# Designing a minibinder for a putative pterin-4-alpha-carbinolamine dehydratase

The target is a putative pterin-4-alpha-carbinolamine dehydratase from Pseudomonadota.

Target sequence: MSDSFCDLAGQTCVPCEGGIAALTAAEAKALMPQLHQDWELADDASYIERDFRFKGFAKAVYTTNAACFLADQQNHHPDIRMGWGYCTVRFCTHAVNGLSDNDFICAAKLDAIVGN

Starting binder sequence: SLFLYNFNGGNMTLEQFTEFMEAQHRAMMRANGLDPDAEDDDDDDDDDDEPYMSRKEFRRMMRRVKRVMLQ

Folding the sequences together gives this model.
Amino acid sequence: MSDSFCDLAGQTCVPCEGGIAALTAAEAKALMPQLHQDWELADDASYIERDFRFKGFAKAVYTTNAACFLADQQNHHPDIRMGWGYCTVRFCTHAVNGLSDNDFICAAKLDAIVGN
Amino acid sequence: SLFLYNFNGGNMTLEQFTEFMEAQHRAMMRANGLDPDAEDDDDDDDDDDEPYMSRKEFRRMMRRVKRVMLQ
């Protein structure tokens, strides 16, 4: 159990090895307030997702590219859907079949890049 | 031109990503009928409702990218 609910964006993703368990729904829910209000936690706590909306295609492309660069730097990758007027970013951790701290760290970093 | 991040799997450095994003932004300015080499001579802030990102807004986003990656 971690006491550090602040400063997610300043942390660094670490590999999920050795059979580490997914966050519980209670643990994931406790982290949600550190993220932008538009992040949604799946009902079964298996992923978090934010749906960015825009008035065009260019901002959707920029957001997608920033998310991809962030993911490569953190070695933790989202699923992304994008098109004219939207970019939907979903984080989960396949190694644990659910959510890990890395999903929240990356989501917080993406929030800081986008700047609301 | 290629609009999306290097989907052939190579990690970019921050410098390479910056250059990629700047080239893309210049191309998008041209696609919207704007001169990417024109000087900013008055209010260069754009409304978030614009279909493109202003030069000033783009620079602010890139500063945030650098800050997040270098912390």

Every structure, and every gain, loss or neutral effect described here, is computed rather than measured.

## Glu50Asp/Arg64Val

Does Glu50Asp/Arg64Val improve the starting binder, our baseline, or is it a liability?

It is predicted to be a large liability. In the binder's second helix, Arg64 hydrogen-bonds to the backbone of target Ile113 and Val114. Valine rests against target Ala112 and Ile113, but its side chain cannot donate hydrogen bonds, which probably explains the loss. A new backbone hydrogen bond between binder loop residue Asp50 and target Lys59 does not compensate.

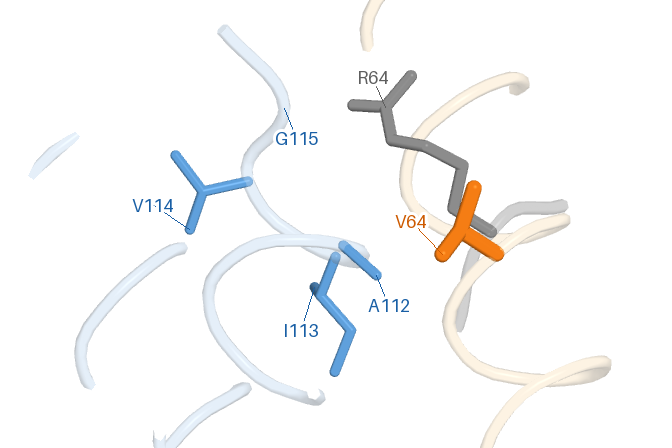
Arg64Val, with the old side chain in gray, the new one in orange, and target Ala112, Ile113, Val114 and Gly115 in blue. These views use one predicted model apiece and draw its polar contacts as dashes; the text goes by what most predictions agree on, which may be fewer bonds.

## His25Phe/Arg64Ile

Is complex formation favoured or disfavoured by His25Phe/Arg64Ile?

Disfavoured, by prediction. Like valine, isoleucine meets target Ala112 and Ile113 but gives up arginine's hydrogen bonds. In the binder's first helix, Phe25 only grazes target Tyr62, where histidine packs. Either replacement could contribute, though nonpolar contact again seems a poor substitute for Arg64.

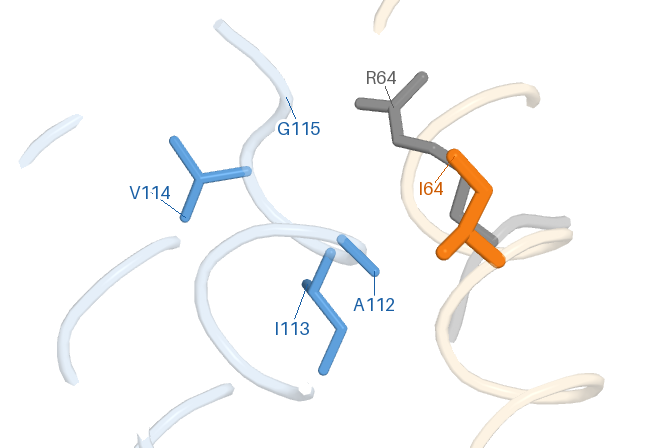
Arg64Ile beside target residues Ala112 to Gly115.

## Phe3Met/Leu4Lys/Asp48Leu

In which direction, if any, does Phe3Met/Leu4Lys/Asp48Leu move binding?

Predicted binding hardly moves, so the baseline stays. All three sit in binder loops. Position 3 loses its backbone hydrogen bond to target Asn65, as does binder Tyr5, while positions 4 and 48 lose only marginal contacts. These loop interactions appear dispensable.

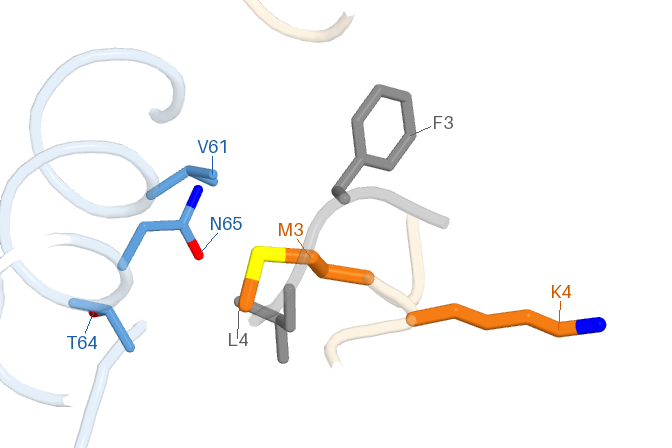
Phe3Met/Leu4Lys near target Val61, Thr64 and Asn65, with the old binder laid onto the new pose.

## Phe17Trp/Gln24Ile/Arg64Val

Does the Phe17Trp/Gln24Ile/Arg64Val design lose affinity?

Yes, predicted affinity falls sharply, and the binder cannot be placed reliably. In the baseline's first helix, Phe17 lies against target Asn65 and Phe69, and Gln24 hydrogen-bonds to that same asparagine. Enlarging the ring while removing hydrogen-bonding groups from both helices may be too disruptive, but the new contacts are unknown.

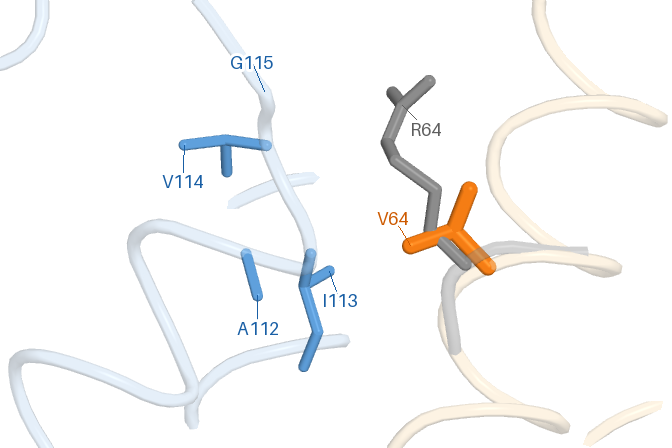
Arg64Val with target Ala112, Ile113, Val114 and Gly115.

## Phe17Tyr/Met21Leu/Pro51Leu

Does Phe17Tyr/Met21Leu/Pro51Leu gain or lose affinity for the target?

It is expected to lose a great deal, and its placement is uncertain. Tyrosine adds a hydroxyl to the ring facing target Asn65 and Phe69, leucine introduces branching where binder Met21 meets target Tyr62, and replacing Pro51 may loosen a binder loop. Without a dependable structure, these effects cannot be weighed.

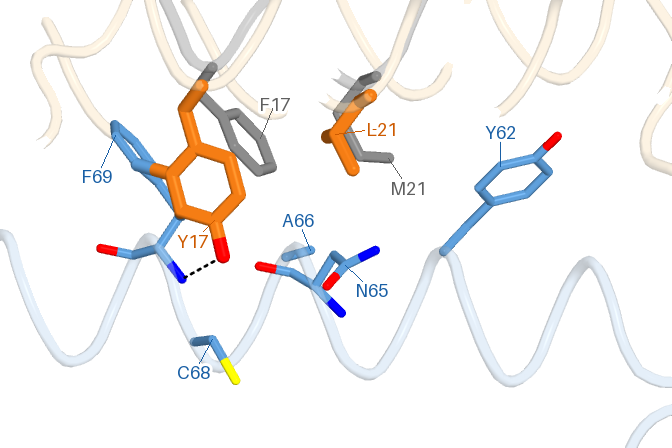
Phe17Tyr/Met21Leu with target Tyr62, Asn65 and Phe69.

## Phe3Thr/Phe17Val/Arg67Tyr

How does Phe3Thr/Phe17Val/Arg67Tyr look for binding?

Poor: modelled binding deteriorates greatly. Binder Val17 still reaches target Phe69 but no longer Asn65. Binder positions 3 and 5 lose backbone hydrogen bonds to target Asn65, and binder Met12 loses its bond to target Gln73. Position 67, in the second helix, has little contact to lose, so the smaller side chain at 17 is a plausible cause.

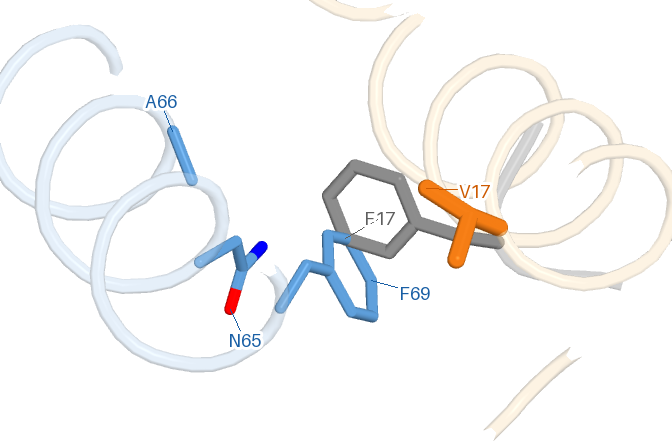
Phe17Val facing target Asn65, Ala66 and Phe69.

## His25Phe/Met61Phe

Does His25Phe/Met61Phe improve binding, or is it a liability?

It improves predicted binding, and both replacements enter the baseline. In the binder's second helix, Met61 contacts only target Tyr62, whereas Phe61 spans target Tyr62, Ala66 and Ile113. The broad, rigid ring probably fills this nonpolar patch better. Binder Phe25 meets Tyr62 just as histidine does, though it may share the credit.

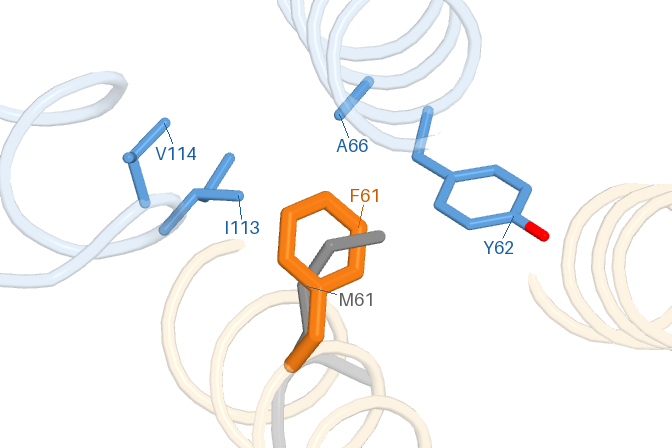
Met61Phe among target Tyr62, Ala66, Ile113 and Val114.

## Asp45Glu/Glu57Gln

Does Asp45Glu/Glu57Gln favour or disfavour complex formation?

Neither; the prediction is about the same, and the baseline stands. Binder loop position 45 has no lasting target contact either way. In the second helix, uncharged Gln57 gives up glutamate's salt bridge to target Lys59. Salt bridges open to water often contribute little, which may be the case here.

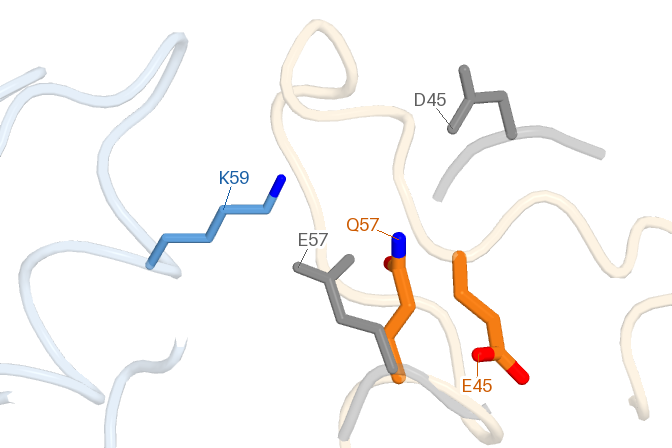
Glu57Gln and Asp45Glu, shown with target Lys59.

## Gln24Asp/Pro51Glu

Which way, if either, does binding shift with Gln24Asp/Pro51Glu?

Downward: predicted binding deteriorates. Binder Gln24 leans on target Tyr62 and hydrogen-bonds to target Asn65; the shorter, charged aspartate trades both for a hydrogen bond to Tyr62. In the binder loop, Glu51 loses proline's packing against target Lys55. Binder Tyr5 also sheds contacts, so the cost may have several sources.

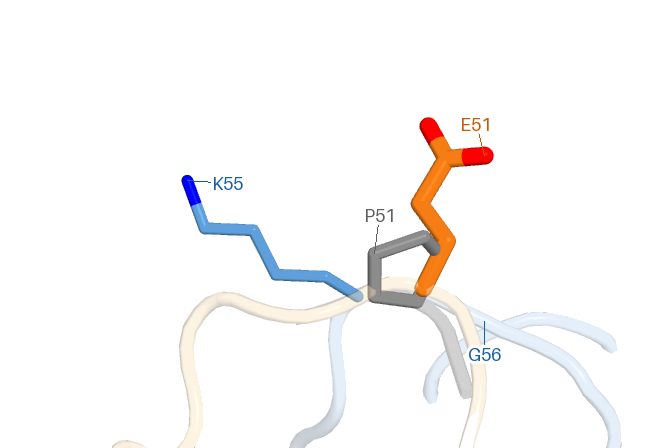
Pro51Glu near target Lys55 and Gly56.

## Thr13Ser/Glu57Gln

Does the Thr13Ser/Glu57Gln design lose affinity?

No, computed affinity is roughly preserved, though neither replacement is kept. Binder loop position 13 only brushes target Phe69 with either side chain. The salt bridge to target Lys59 disappears again, strengthening the inference that the binder does not need Glu57.

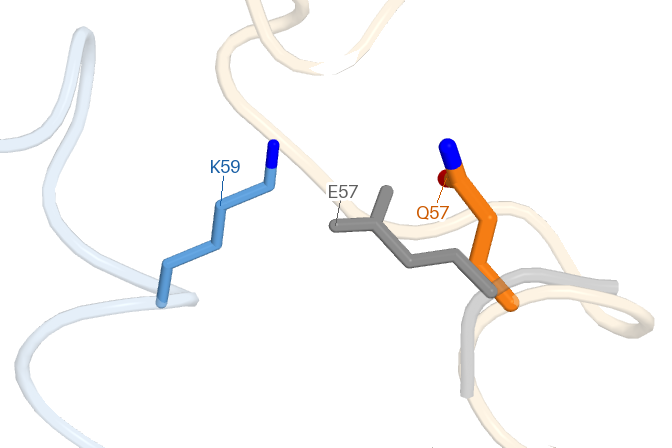
Glu57Gln with target Lys59.

## Asn6His/Phe20Leu/Phe61Asp

Is affinity gained or lost with Asn6His/Phe20Leu/Phe61Asp?

A large loss is predicted. Binder Asp61 abandons the ring's contacts with target Tyr62 and Ala66 and scarcely reaches Ile113. A short, charged side chain probably suits this nonpolar patch badly. In the first helix, Leu20 also loses phenylalanine's contact with target Asn65, while binder loop position 6 stays off the interface.

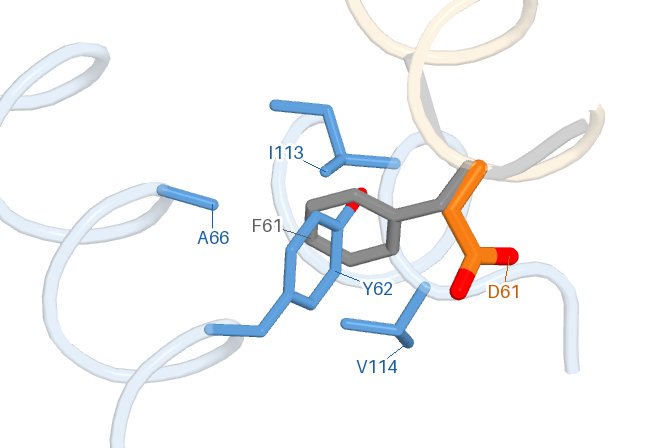
Phe61Asp opposite target Tyr62, Ala66, Ile113 and Val114.

## Met12Ala/Asp47Glu

What is the outlook for binding with Met12Ala/Asp47Glu?

Unremarkable: predicted binding is about level, and the baseline remains. Both binder loop positions keep their backbone hydrogen bonds, 12 to target Gln73 and 47 to target Lys59. Bonds made through the main chain can survive a change of side chain, which likely explains the tolerance.

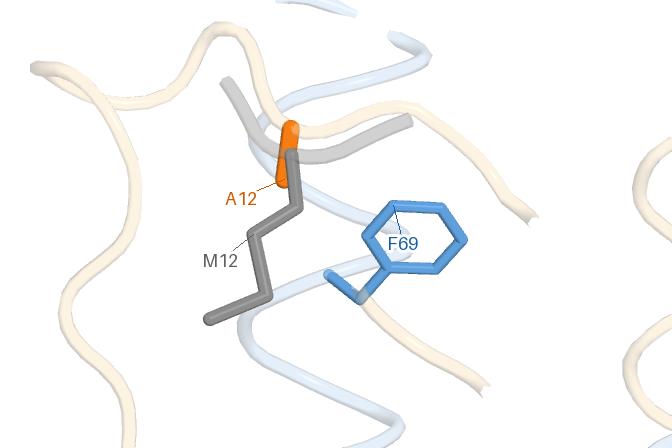
Met12Ala near target Phe69.

## Gln24Met/Met53Phe

Is Gln24Met/Met53Phe an improvement or a liability for binding?

It is a predicted liability. Binder Met24 lies against target Val61 and Tyr62 but lacks glutamine's hydrogen bond to target Asn65. Binder loop residue Phe53 keeps methionine's partners, target Lys59 and Tyr62. The missing hydrogen bond may be responsible, though the bulkier ring could also disturb nearby packing, and binder Phe25 does lose its hold on Tyr62.

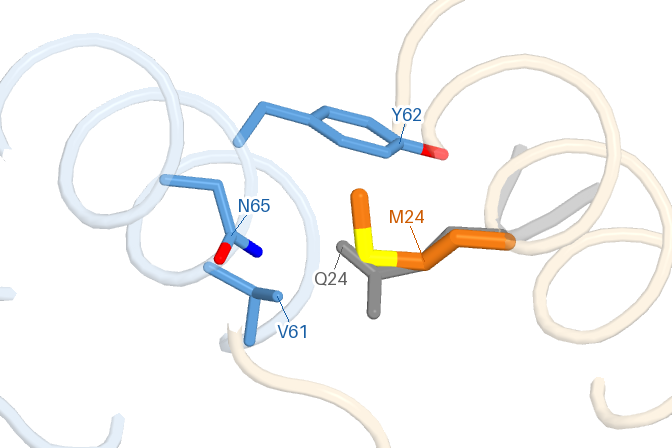
Gln24Met beside target Val61, Tyr62 and Asn65.

## Glu50Asp/Tyr52Asp/Phe61Ile

Is complex formation favoured or disfavoured by Glu50Asp/Tyr52Asp/Phe61Ile?

It is computed to be disfavoured. Binder Ile61 retains target Tyr62 but misses Ala66 and Ile113, suggesting that this position needs reach as well as nonpolar character. The loop replacements may also matter: Asp50 loses a backbone hydrogen bond to target Lys59, and Asp52, though peripheral, adds charge to an already acidic stretch of the binder.

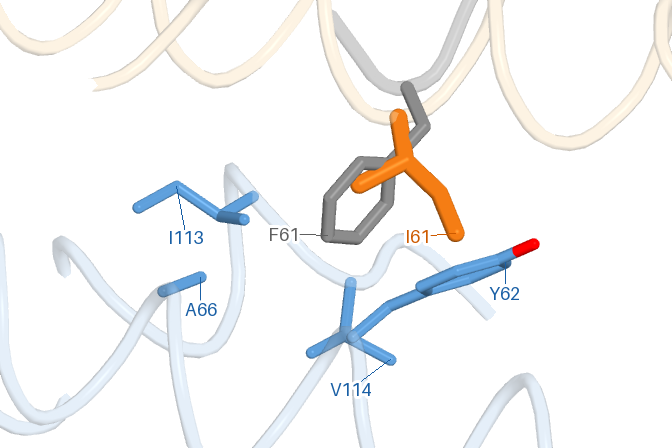
Phe61Ile with target Tyr62, Ala66, Ile113 and Val114.

## Thr13Ser/Gln24Pro/Lys66Arg

For Thr13Ser/Gln24Pro/Lys66Arg, what is the direction of any change in binding?

Downward, according to the prediction. Binder Pro24 loses the hydrogen bond to target Asn65 and only skims target Tyr62; proline also tends to distort helices. It is the likeliest cause, since Thr13Ser is tolerated in an earlier design and position 66, in the second helix, makes no persistent target contact.

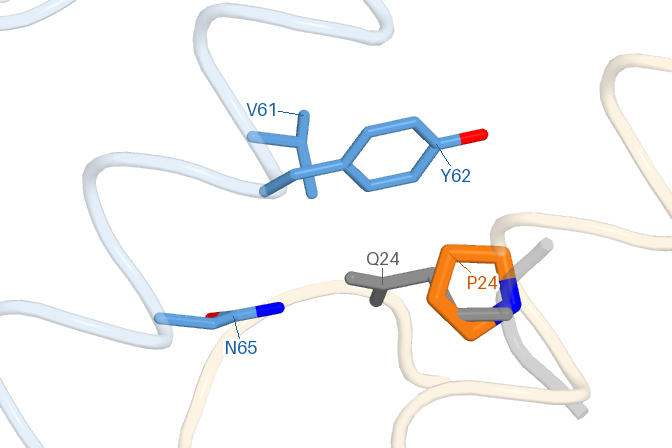
Gln24Pro near target Val61, Tyr62 and Asn65.

## Tyr5Ala/Phe17Val/Arg64Lys

Does the Tyr5Ala/Phe17Val/Arg64Lys design lose affinity?

Yes, predicted affinity drops. Alanine removes the contacts of binder loop residue Tyr5 with target Cys68, Phe69 and Asp72, and Val17 again falls short of target Asn65. Binder Lys64 touches target Ile113 without making arginine's hydrogen bonds. Positive charge alone may therefore be insufficient there, although all three replacements remove contacts.

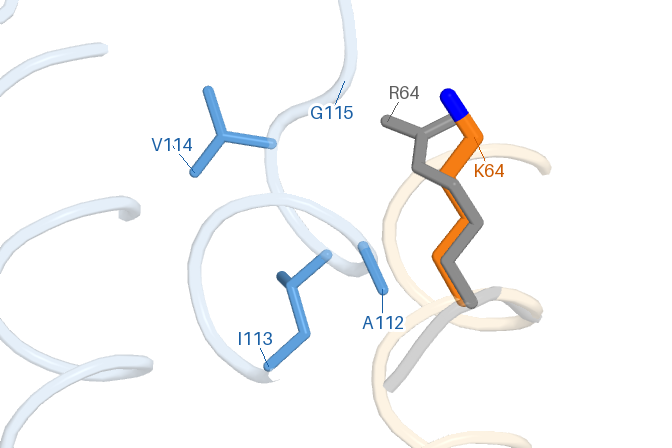
Arg64Lys alongside target residues Ala112 to Gly115.

## Phe17Val/Asp48Gln

Does Phe17Val/Asp48Gln gain or lose affinity?

It is expected to lose affinity. Binder position 48 stays at the fringe, near target Lys55, and accepts leucine in an earlier design, so the evidence points to Phe17Val. Valine keeps target Phe69 but loses Asn65. Binder Met12, Phe20 and Met21 move onto Phe69 as Leu14 and Val65 leave it, a rearrangement that apparently cannot replace the ring.

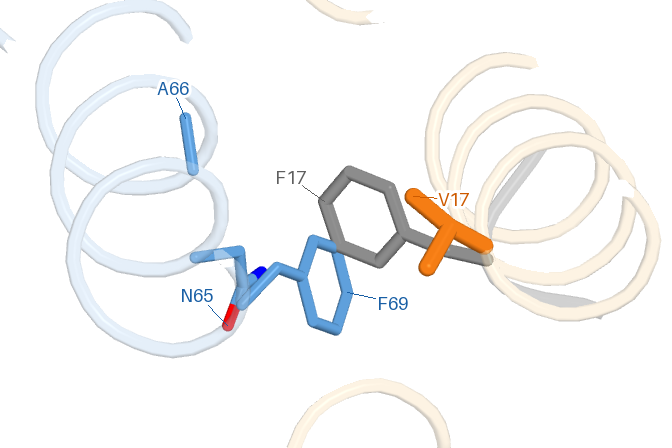
Phe17Val with target Asn65, Ala66 and Phe69.

## Met28Phe/Asp45Glu/Tyr52Leu

How does Met28Phe/Asp45Glu/Tyr52Leu look for binding?

Promising: predicted binding improves, and all three replacements join the baseline. In the first helix, Phe28 meets the same target residues as methionine: Phe57, Ala58, Val61 and Tyr62. In the binder loop, Glu45 remains out of contact and Leu52 stays marginal, while binder Phe58 gains contact with target Tyr62. A ring at 28 may fit its nonpolar patch more snugly, but the contacts do not settle which replacement helps.

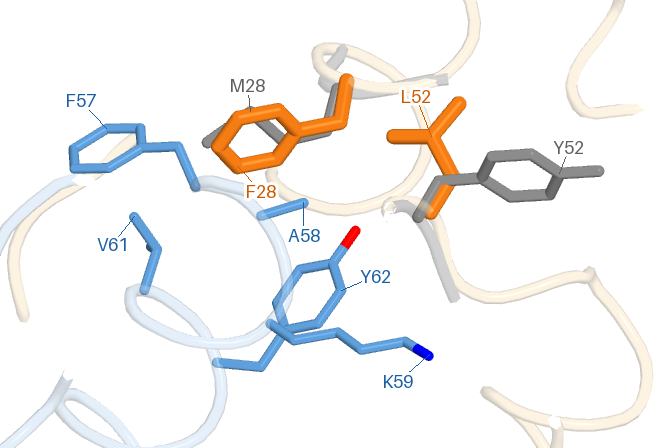
Met28Phe/Tyr52Leu with target Phe57, Ala58, Lys59, Val61 and Tyr62.

## Phe7Pro/Thr13Ser

Does Phe7Pro/Thr13Ser improve binding, or is it a liability?

Neither; it is predicted to be about neutral and is not carried forward. In the binder's opening loop, Pro7 comes into faint contact with target Asp72, and position 13 still only brushes target Phe69. Binder Asn11 gains a hydrogen bond to the backbone of Asp72, with no evident benefit.

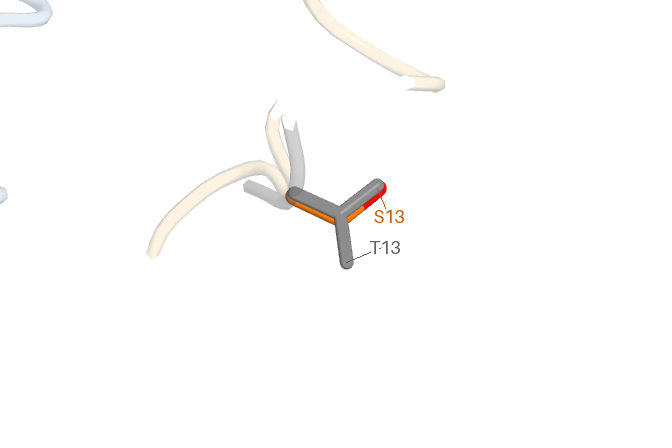
Thr13Ser, with no target residue close enough to be drawn.

## What this target wants from a binder

The best design overall carries His25Phe/Met28Phe/Asp45Glu/Tyr52Leu/Met61Phe. It is predicted to bind far better than the starting binder, with a confidently modelled interface.

Final binder sequence: SLFLYNFNGGNMTLEQFTEFMEAQFRAFMRANGLDPDAEDDDDDEDDDDEPLMSRKEFRRFMRRVKRVMLQ

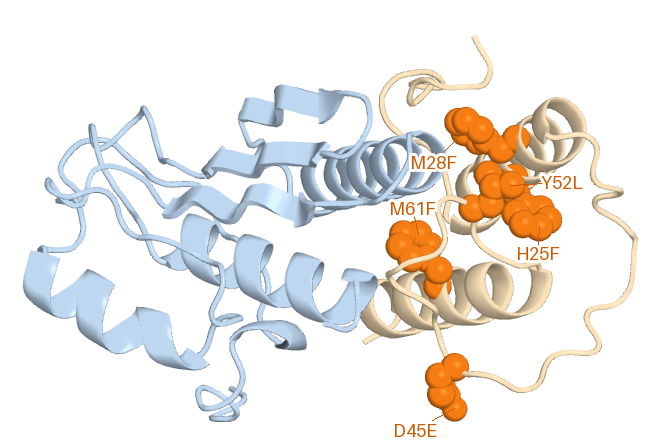
The whole final complex, with the target in pale blue, the binder in pale orange and the side chains that differ from the start as orange spheres.

The predictions favour two helices that cover the target surface around Tyr62, Phe69 and Ile113 with nonpolar side chains. Phenylalanine is favoured at binder position 17, against target Asn65, Ala66 and Phe69; at 28, against target Phe57, Ala58, Val61 and Tyr62; and at 61, bridging target Tyr62, Ala66 and Ile113. Binder Leu14, Phe20, Met21, Phe58, Val65, Val68 and Met69 complete this face, flanked by Tyr5 and Met53 in the loops. Because the replacements come in groups, each individual preference is an inference.

Among polar residues, the predictions favour binder Arg64, whose guanidinium group can hydrogen-bond to the backbone of target Ile113 and Val114. They also favour keeping binder Gln24: every design replacing it fares worse, although it is not among the final design's steady contacts. Binder Glu57 and loop positions 3, 4, 7, 12, 13, 45, 47 and 48 appear tolerant of change.

The predictions argue against shrinking or enlarging binder Phe17, placing a smaller or charged side chain at 61, putting proline at 24, or exchanging Arg64 for a nonpolar residue or even lysine.